# Swap by swap: a minibinder against a sortase

The target is a sortase from a Chloroflexota bacterium.

Target sequence: MATRVRVPALGIDLPVMRQPGSYPACNVAMYLRDLKQPGQGGPTYLYAHARTGMFLPLLTRSQVNNGAGMIGMTVEVYTGDNRKFVYRINEVRRHALDLRAIFARGSESLWLQTSEGPKGTVPKLQVGASLVSSGTASHAVAHPVPRPVACG

Starting minibinder: GFNYPVHLVIVKVKDVKKLKKELEKEKKKIKSGLLVINLDVAKYADDFEKLDEIPETVKKVVKEKYGKDVEPIFPDDSADGGGASMLIAIVKIN

Nothing here is measured: all structures and outcomes come from a structure prediction model.

## Trial 1: L8N/D76E/D80M

L8N/D76E/D80M is predicted to be tolerated, leaving the starting design as the current lead. On the binder's first strand, position 8 trades target Phe103 for Arg100. In the binder's long loop, Glu76 keeps the aspartate's salt bridge to target Lys124 and reaches the Ser115 backbone, while Met80 gives up Asp80's hydrogen bonds to target Arg51 and Lys119. Gains and losses may cancel.

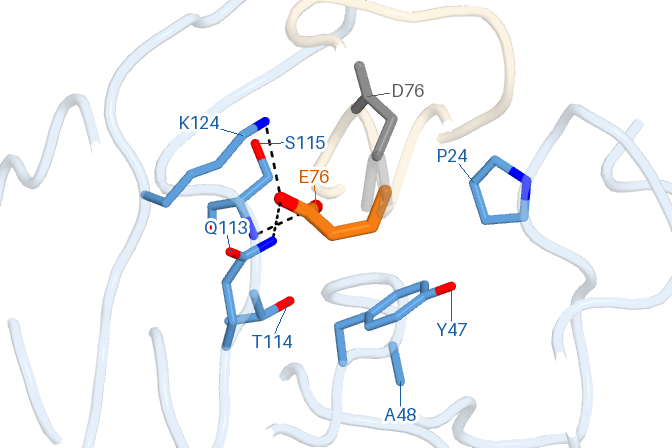
D76E near target Ser115 and Lys124, with the old side chain gray, the new one orange and target residues blue. Throughout, dashed lines are the polar contacts of just the one model drawn; the text counts only contacts that most of the models share.

## Trial 2: F74L

With F74L, predicted binding is weaker. Both side chains at this loop position touch target Tyr23, but the short, branched leucine may cover its ring less well. Binder Asp77 also loses hydrogen bonds to target Gln113, Thr114 and Ser115, suggesting that the effect travels along the loop.

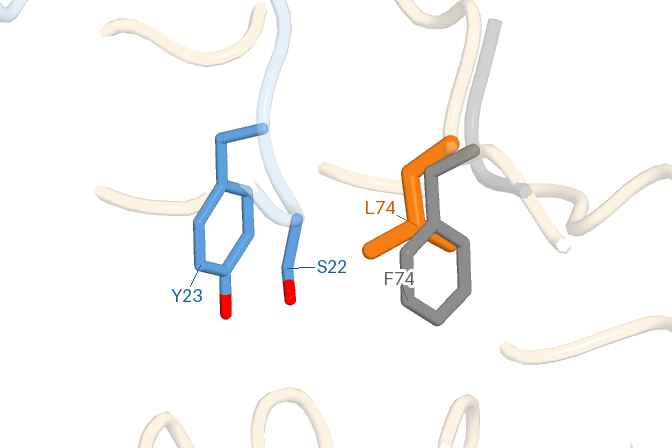
F74L beside target Ser22 and Tyr23.

## Trial 3: Y4W/L51F/D77P

The predicted effect of Y4W/L51F/D77P is neutral, and the swaps are dropped. Near the binder's N-terminus, the larger Trp4 adds contacts with target Leu35 and Gly106 and a hydrogen bond to the Arg105 backbone. In the second helix, Phe51 meets target Tyr23 as leucine did. Pro77 sacrifices the loop aspartate's salt bridge to target Lys124 but settles against Tyr47 and His49, perhaps replacing polar contacts with a snug fit.

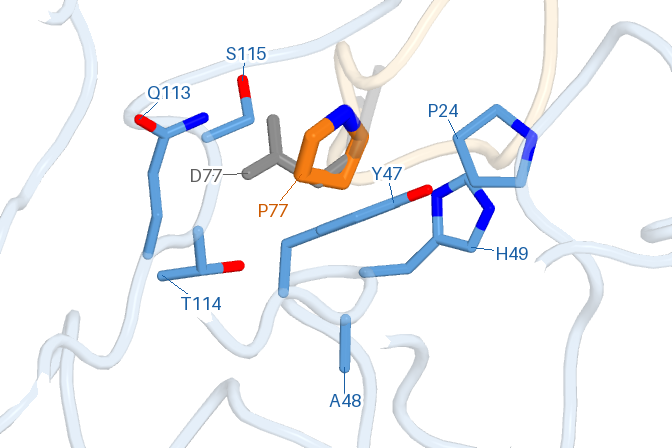
D77P among target Tyr47, His49, Thr114 and Ser115.

## Trial 4: L8K

L8K leaves predicted binding about the same and is not kept. Lysine rests against target Phe103 just as leucine did, probably using the hydrocarbon stretch of its side chain.

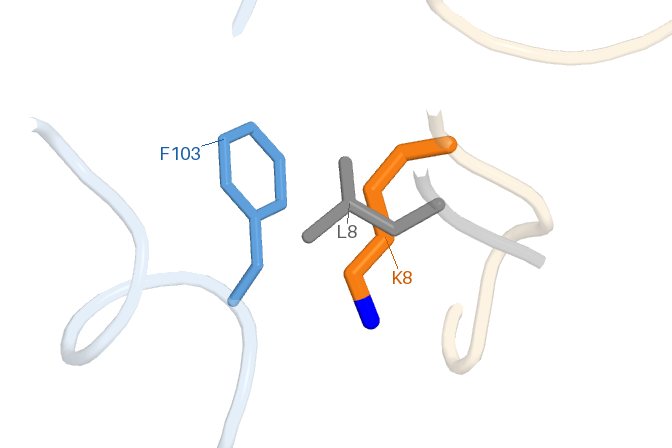
L8K next to target Phe103.

## Trial 5: I73Q

With I73Q, the modelled interaction gets much stronger, and this design becomes the current lead. Isoleucine at this loop position only touched target Leu32. Glutamine preserves that contact and adds hydrogen bonds to both the backbone and side chain of target Arg33, which also bonds to the backbone of binder Pro72. An amide can both donate and accept hydrogen bonds, so it likely satisfies polar groups that isoleucine could not.

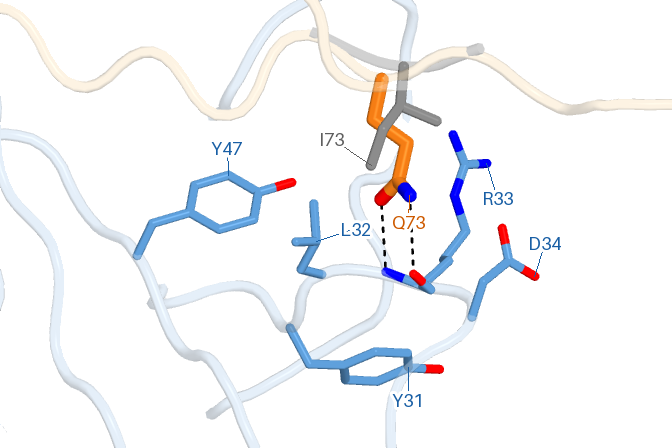
I73Q with target Tyr31, Leu32, Arg33 and Tyr47.

## Trial 6: I90Y

I90Y is predicted to be severely damaging. On the binder's third strand, Ile90 lies against target Asp34 and Leu35. Tyrosine reaches Leu32 as well, but binder Phe2 loses target Leu35, and binder Glu71 loses its salt bridge to target Arg18. The ring may be too bulky to fit without disturbing other contacts.

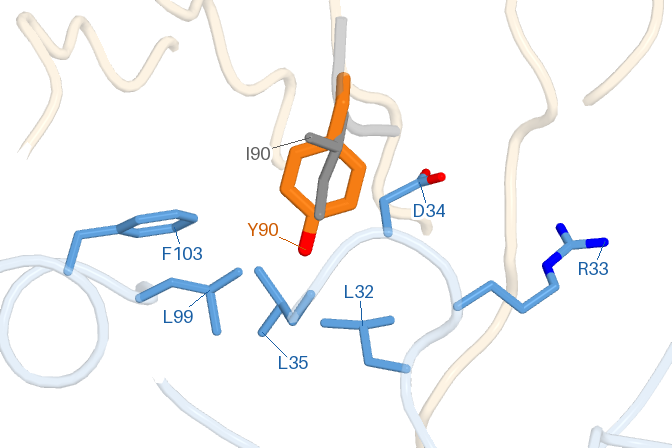
I90Y beside target Leu32, Asp34 and Leu35.

## Trial 7: D77V

D77V is predicted to be tolerated, and the current lead stands. The binder's loop loses a salt bridge to target Lys124 and a hydrogen bond to Gln113, while valine finds new contacts with target Pro24 and Tyr47. This site seems to accept either polar bonding or nonpolar packing.

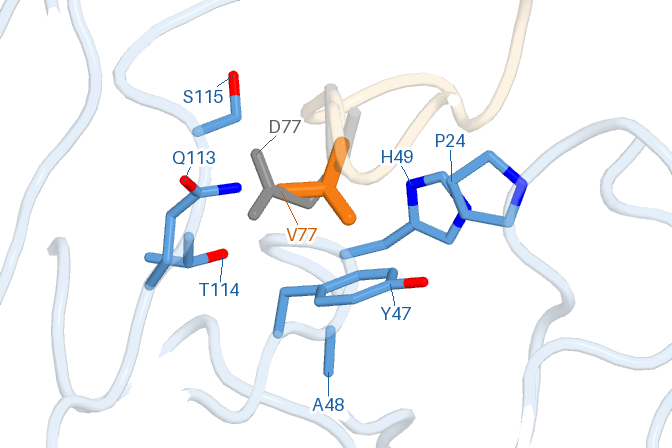
D77V near target Pro24, Tyr47, Gln113 and Ser115.

## Trial 8: L8E/E71N/P75V

L8E/E71N/P75V is predicted to be advantageous, and all three swaps join I73Q in the current lead. Binder Glu8 hydrogen-bonds to the backbone of target Leu99, despite the nearby negative charge of Asp98. Target Phe103, formerly against binder Leu8, now meets binder Val6.

In the long loop, Asn71 touches target Arg33 but gives up the glutamate's salt bridges to it and Arg18. Val75 keeps the proline's contact with target Tyr47 while losing Leu32 and Gln113, and binder Gln73 gains a bond to the target's Tyr31 backbone. The new bonds to backbone may explain the gain, but no single swap can be credited.

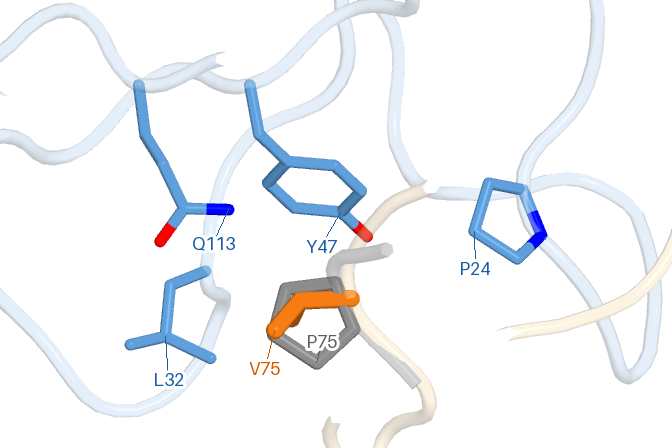
P75V among target Pro24, Leu32, Tyr47 and Gln113.

## Trial 9: F74M

Predicted binding holds steady with F74M, so phenylalanine stays. Methionine retains both the contact with target Tyr23 and the backbone hydrogen bond to target Gln19. Longer and more flexible than leucine, it may be a better substitute for the ring, although leucine was tried on an earlier design.

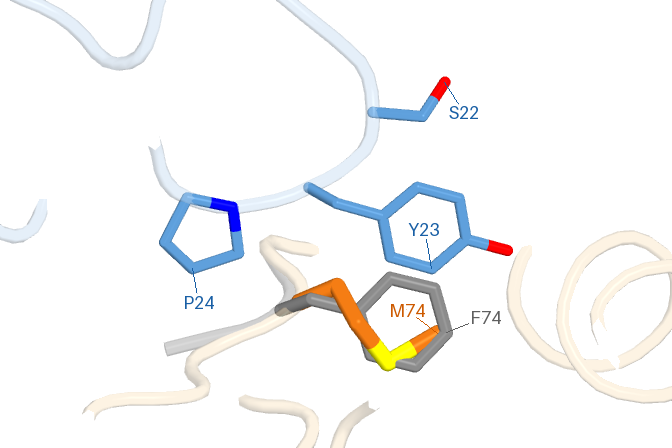
F74M alongside target Ser22, Tyr23 and Pro24.

## Trial 10: A45S/G81S/A84G

The loop swaps A45S/G81S/A84G have a neutral predicted effect and are not carried forward. Ser45 loosens the alanine's contact with target Lys119, while Ser81 picks that lysine up where glycine made little contact. Position 84 only grazes target Tyr23 either way. These small residues appear peripheral.

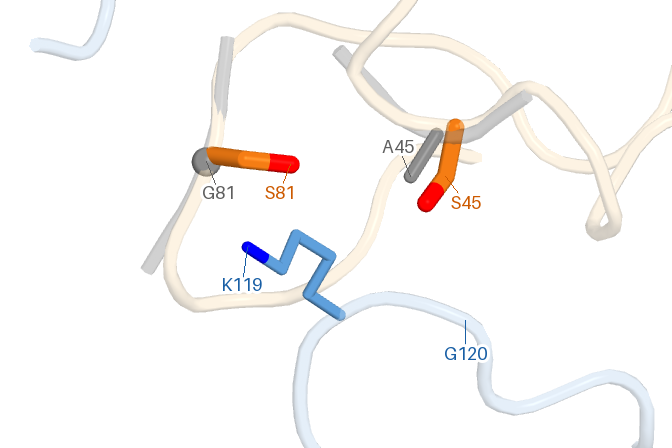
G81S and A45S near target Lys119 and Gly120.

## Trial 11: V6M

The modelled interaction gets weaker with V6M. Valine on the first strand sits against target Phe103, whereas methionine finds no lasting partner. Binder Phe2 also loses target Pro43 and Phe103. Binder Tyr4 and Glu8 move in on those residues, but the compact valine seems to support a better arrangement.

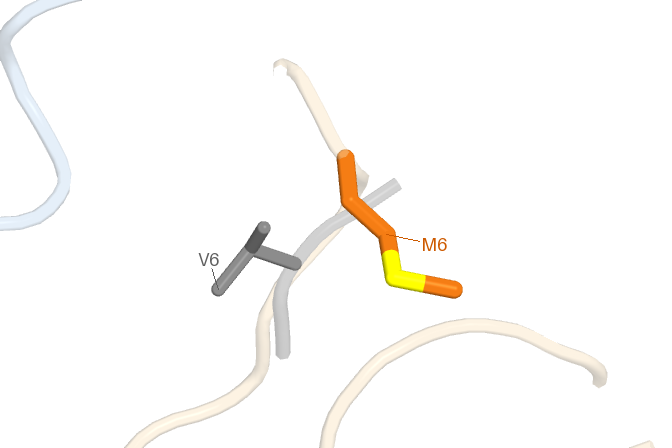
V6M, with the old binder laid onto the new pose and no target residue close enough to draw.

## Trial 12: D40E

The predicted effect of D40E is negative. Either acid on the second strand touches target Val122, so the local contact does not explain it. Farther away, binder Asp77 gains hydrogen bonds, while binder Asp76 parts from target Ser115 and Lys124 and binder Leu51 from target Tyr23. That rearrangement may be the cost.

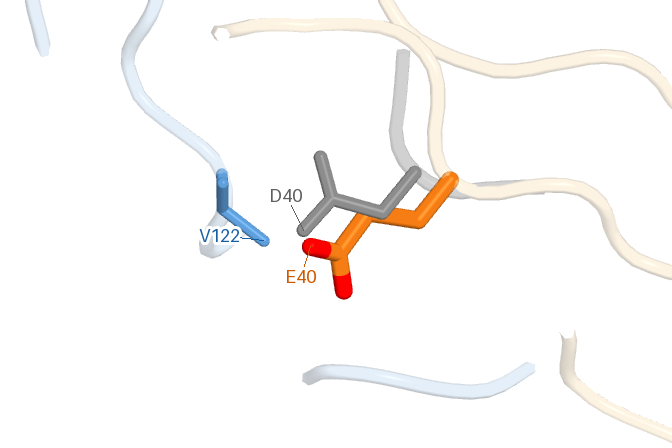
D40E beside target Val122.

## Trial 13: D46R

D46R is predicted to be tolerated, though it is not adopted. The loop aspartate forms a salt bridge with target Lys119, and arginine instead puts two positive charges side by side. The bridge probably contributes little, as is common for charge pairs exposed to water.

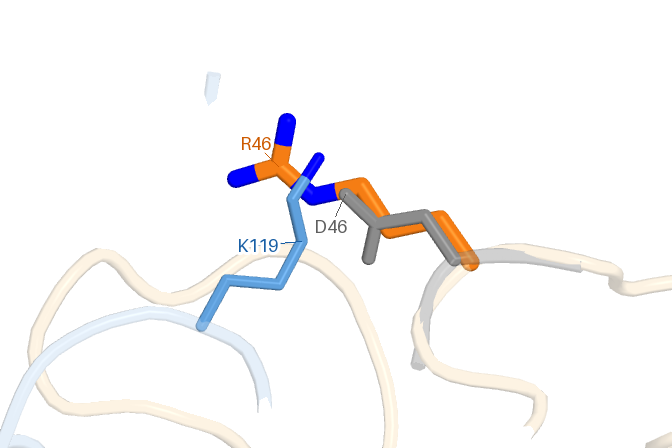
D46R next to target Lys119.

## Trial 14: L51S/D77V/A79D

Predicted binding is far weaker with L51S/D77V/A79D. Ser51 replaces leucine's nonpolar contact with target Tyr23 by a backbone hydrogen bond. Val77 presses into a site the current lead's aspartate only skims, and Asp79 leaves target Ala50 and Arg51 for Gly117 and Pro118. The whole binder shifts. Since D77V alone was tolerated on an earlier lead, suspicion falls on the other swaps or the combination.

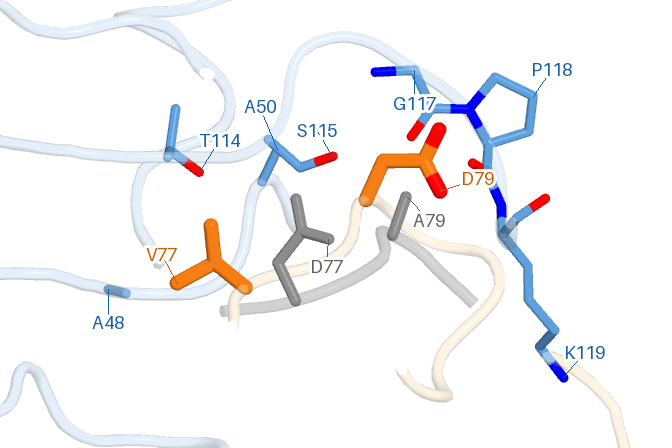
D77V and A79D near target Ala50, Ser115, Gly117 and Pro118.

## Trial 15: N71E

Reverting with N71E makes little difference to predicted binding, and asparagine stays. Glutamate restores the salt bridges to target Arg18 and Arg33, where asparagine simply touched Arg33. This suggests that the gain in trial 8 owes more to L8E, P75V or both.

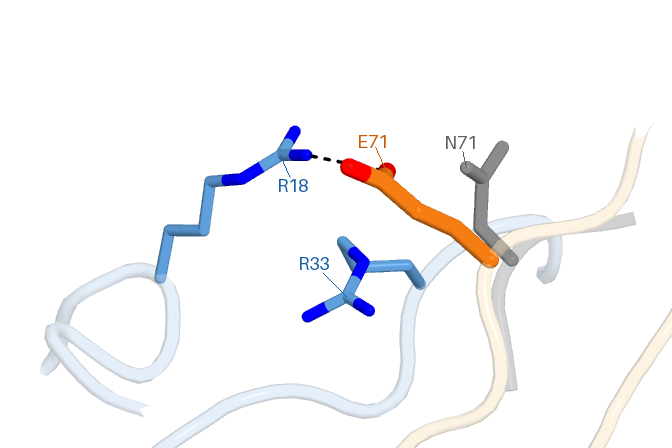
N71E with target Arg18 and Arg33.

## Trial 16: F48Y

F48Y is predicted to be tolerated, with no change of lead. Both rings reach from the binder's second helix to target Tyr23, and the added hydroxyl finds no new partner on the target.

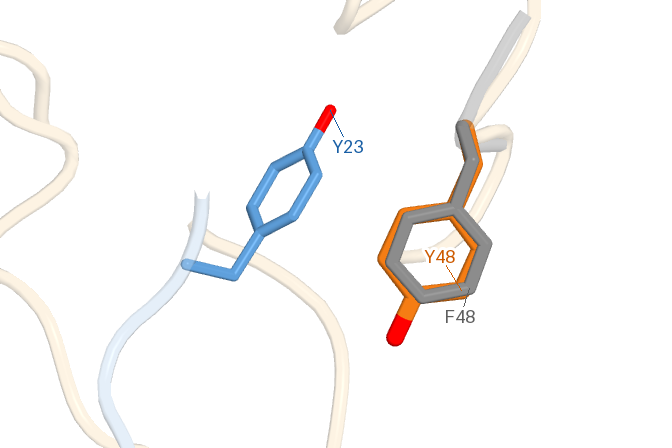
F48Y against target Tyr23.

## Trial 17: D76E

On its own, D76E leaves the modelled interaction about as strong as before and is not kept. Glutamate maintains the aspartate's contacts with target Ser115 and Lys124, and its extra reach adds Thr114 and a hydrogen bond to Gln113. Either acid appears adequate in this part of the loop.

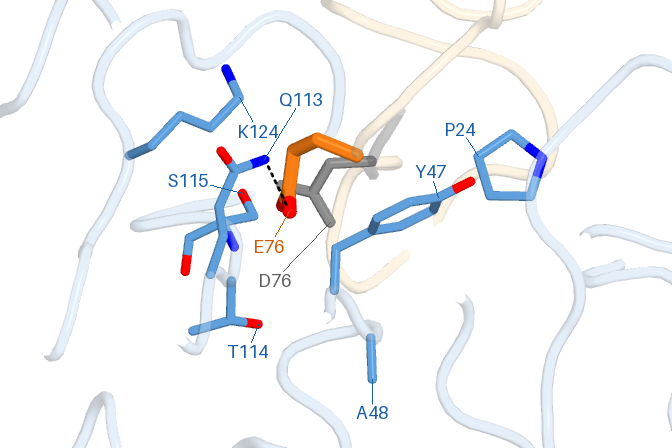
D76E among target Gln113, Thr114, Ser115 and Lys124.

## Trial 18: F2L/L34Q/F48I

F2L/L34Q/F48I is predicted to be damaging. Near the N-terminus, Leu2 holds target Phe103 but loses Pro43. On the second strand, polar Gln34 largely gives up leucine's contact with target Phe103, and Ile48 only brushes target Tyr23, where phenylalanine sat firmly. Each swap thins a hydrophobic contact, so any could contribute.

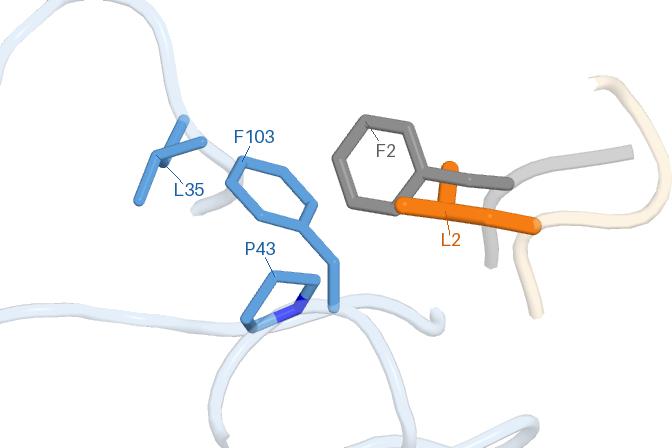
F2L near target Leu35, Pro43 and Phe103.

## The final design: L8E/E71N/I73Q/P75V

The best design comes from trial 8. Its predicted binding is far stronger than that of the starting design, and its interface is modelled with confidence.

Final sequence: GFNYPVHEVIVKVKDVKKLKKELEKEKKKIKSGLLVINLDVAKYADDFEKLDEIPETVKKVVKEKYGKDVNPQFVDDSADGGGASMLIAIVKIN

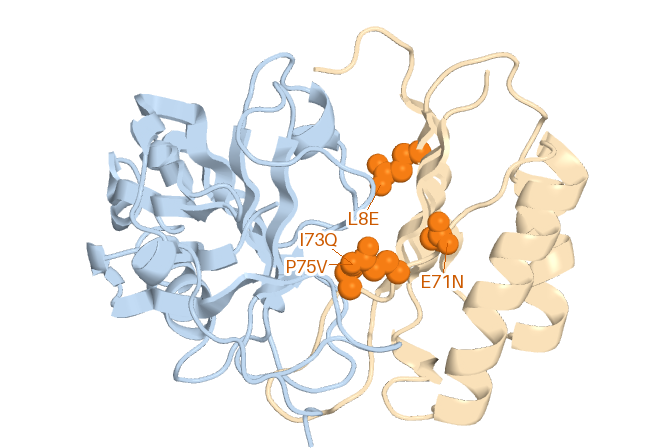
The final complex, with the target pale blue, the binder pale orange and the side chains changed by L8E/E71N/I73Q/P75V as orange spheres.

## What this target wants from a binder

The predictions most clearly favor glutamine at binder position 73, which in the final design hydrogen-bonds to target Tyr47 and the backbones of Tyr31 and Arg33. They also favor the combination containing Glu8, bonded to the target's Leu99 backbone, and Val75, against target Tyr47.

Two target rings appear to want hydrophobic cover. Phe103 is surrounded by binder Phe2, Val6, Leu34 and Val36, with compact valine preferred to methionine at 6. Target Tyr23 is met by binder Phe48, Leu51 and Phe74, with tyrosine acceptable at 48 and methionine at 74. Charge seems to matter less, since salt bridges from binder positions 46, 71 and 77 come and go with little predicted effect.

The predictions disfavor bulky tyrosine in place of binder Ile90, leucine at 74, and lengthening Asp40 to glutamate. They also argue against the combinations that strip hydrophobic cover from the target's rings, although the individual swaps responsible remain uncertain.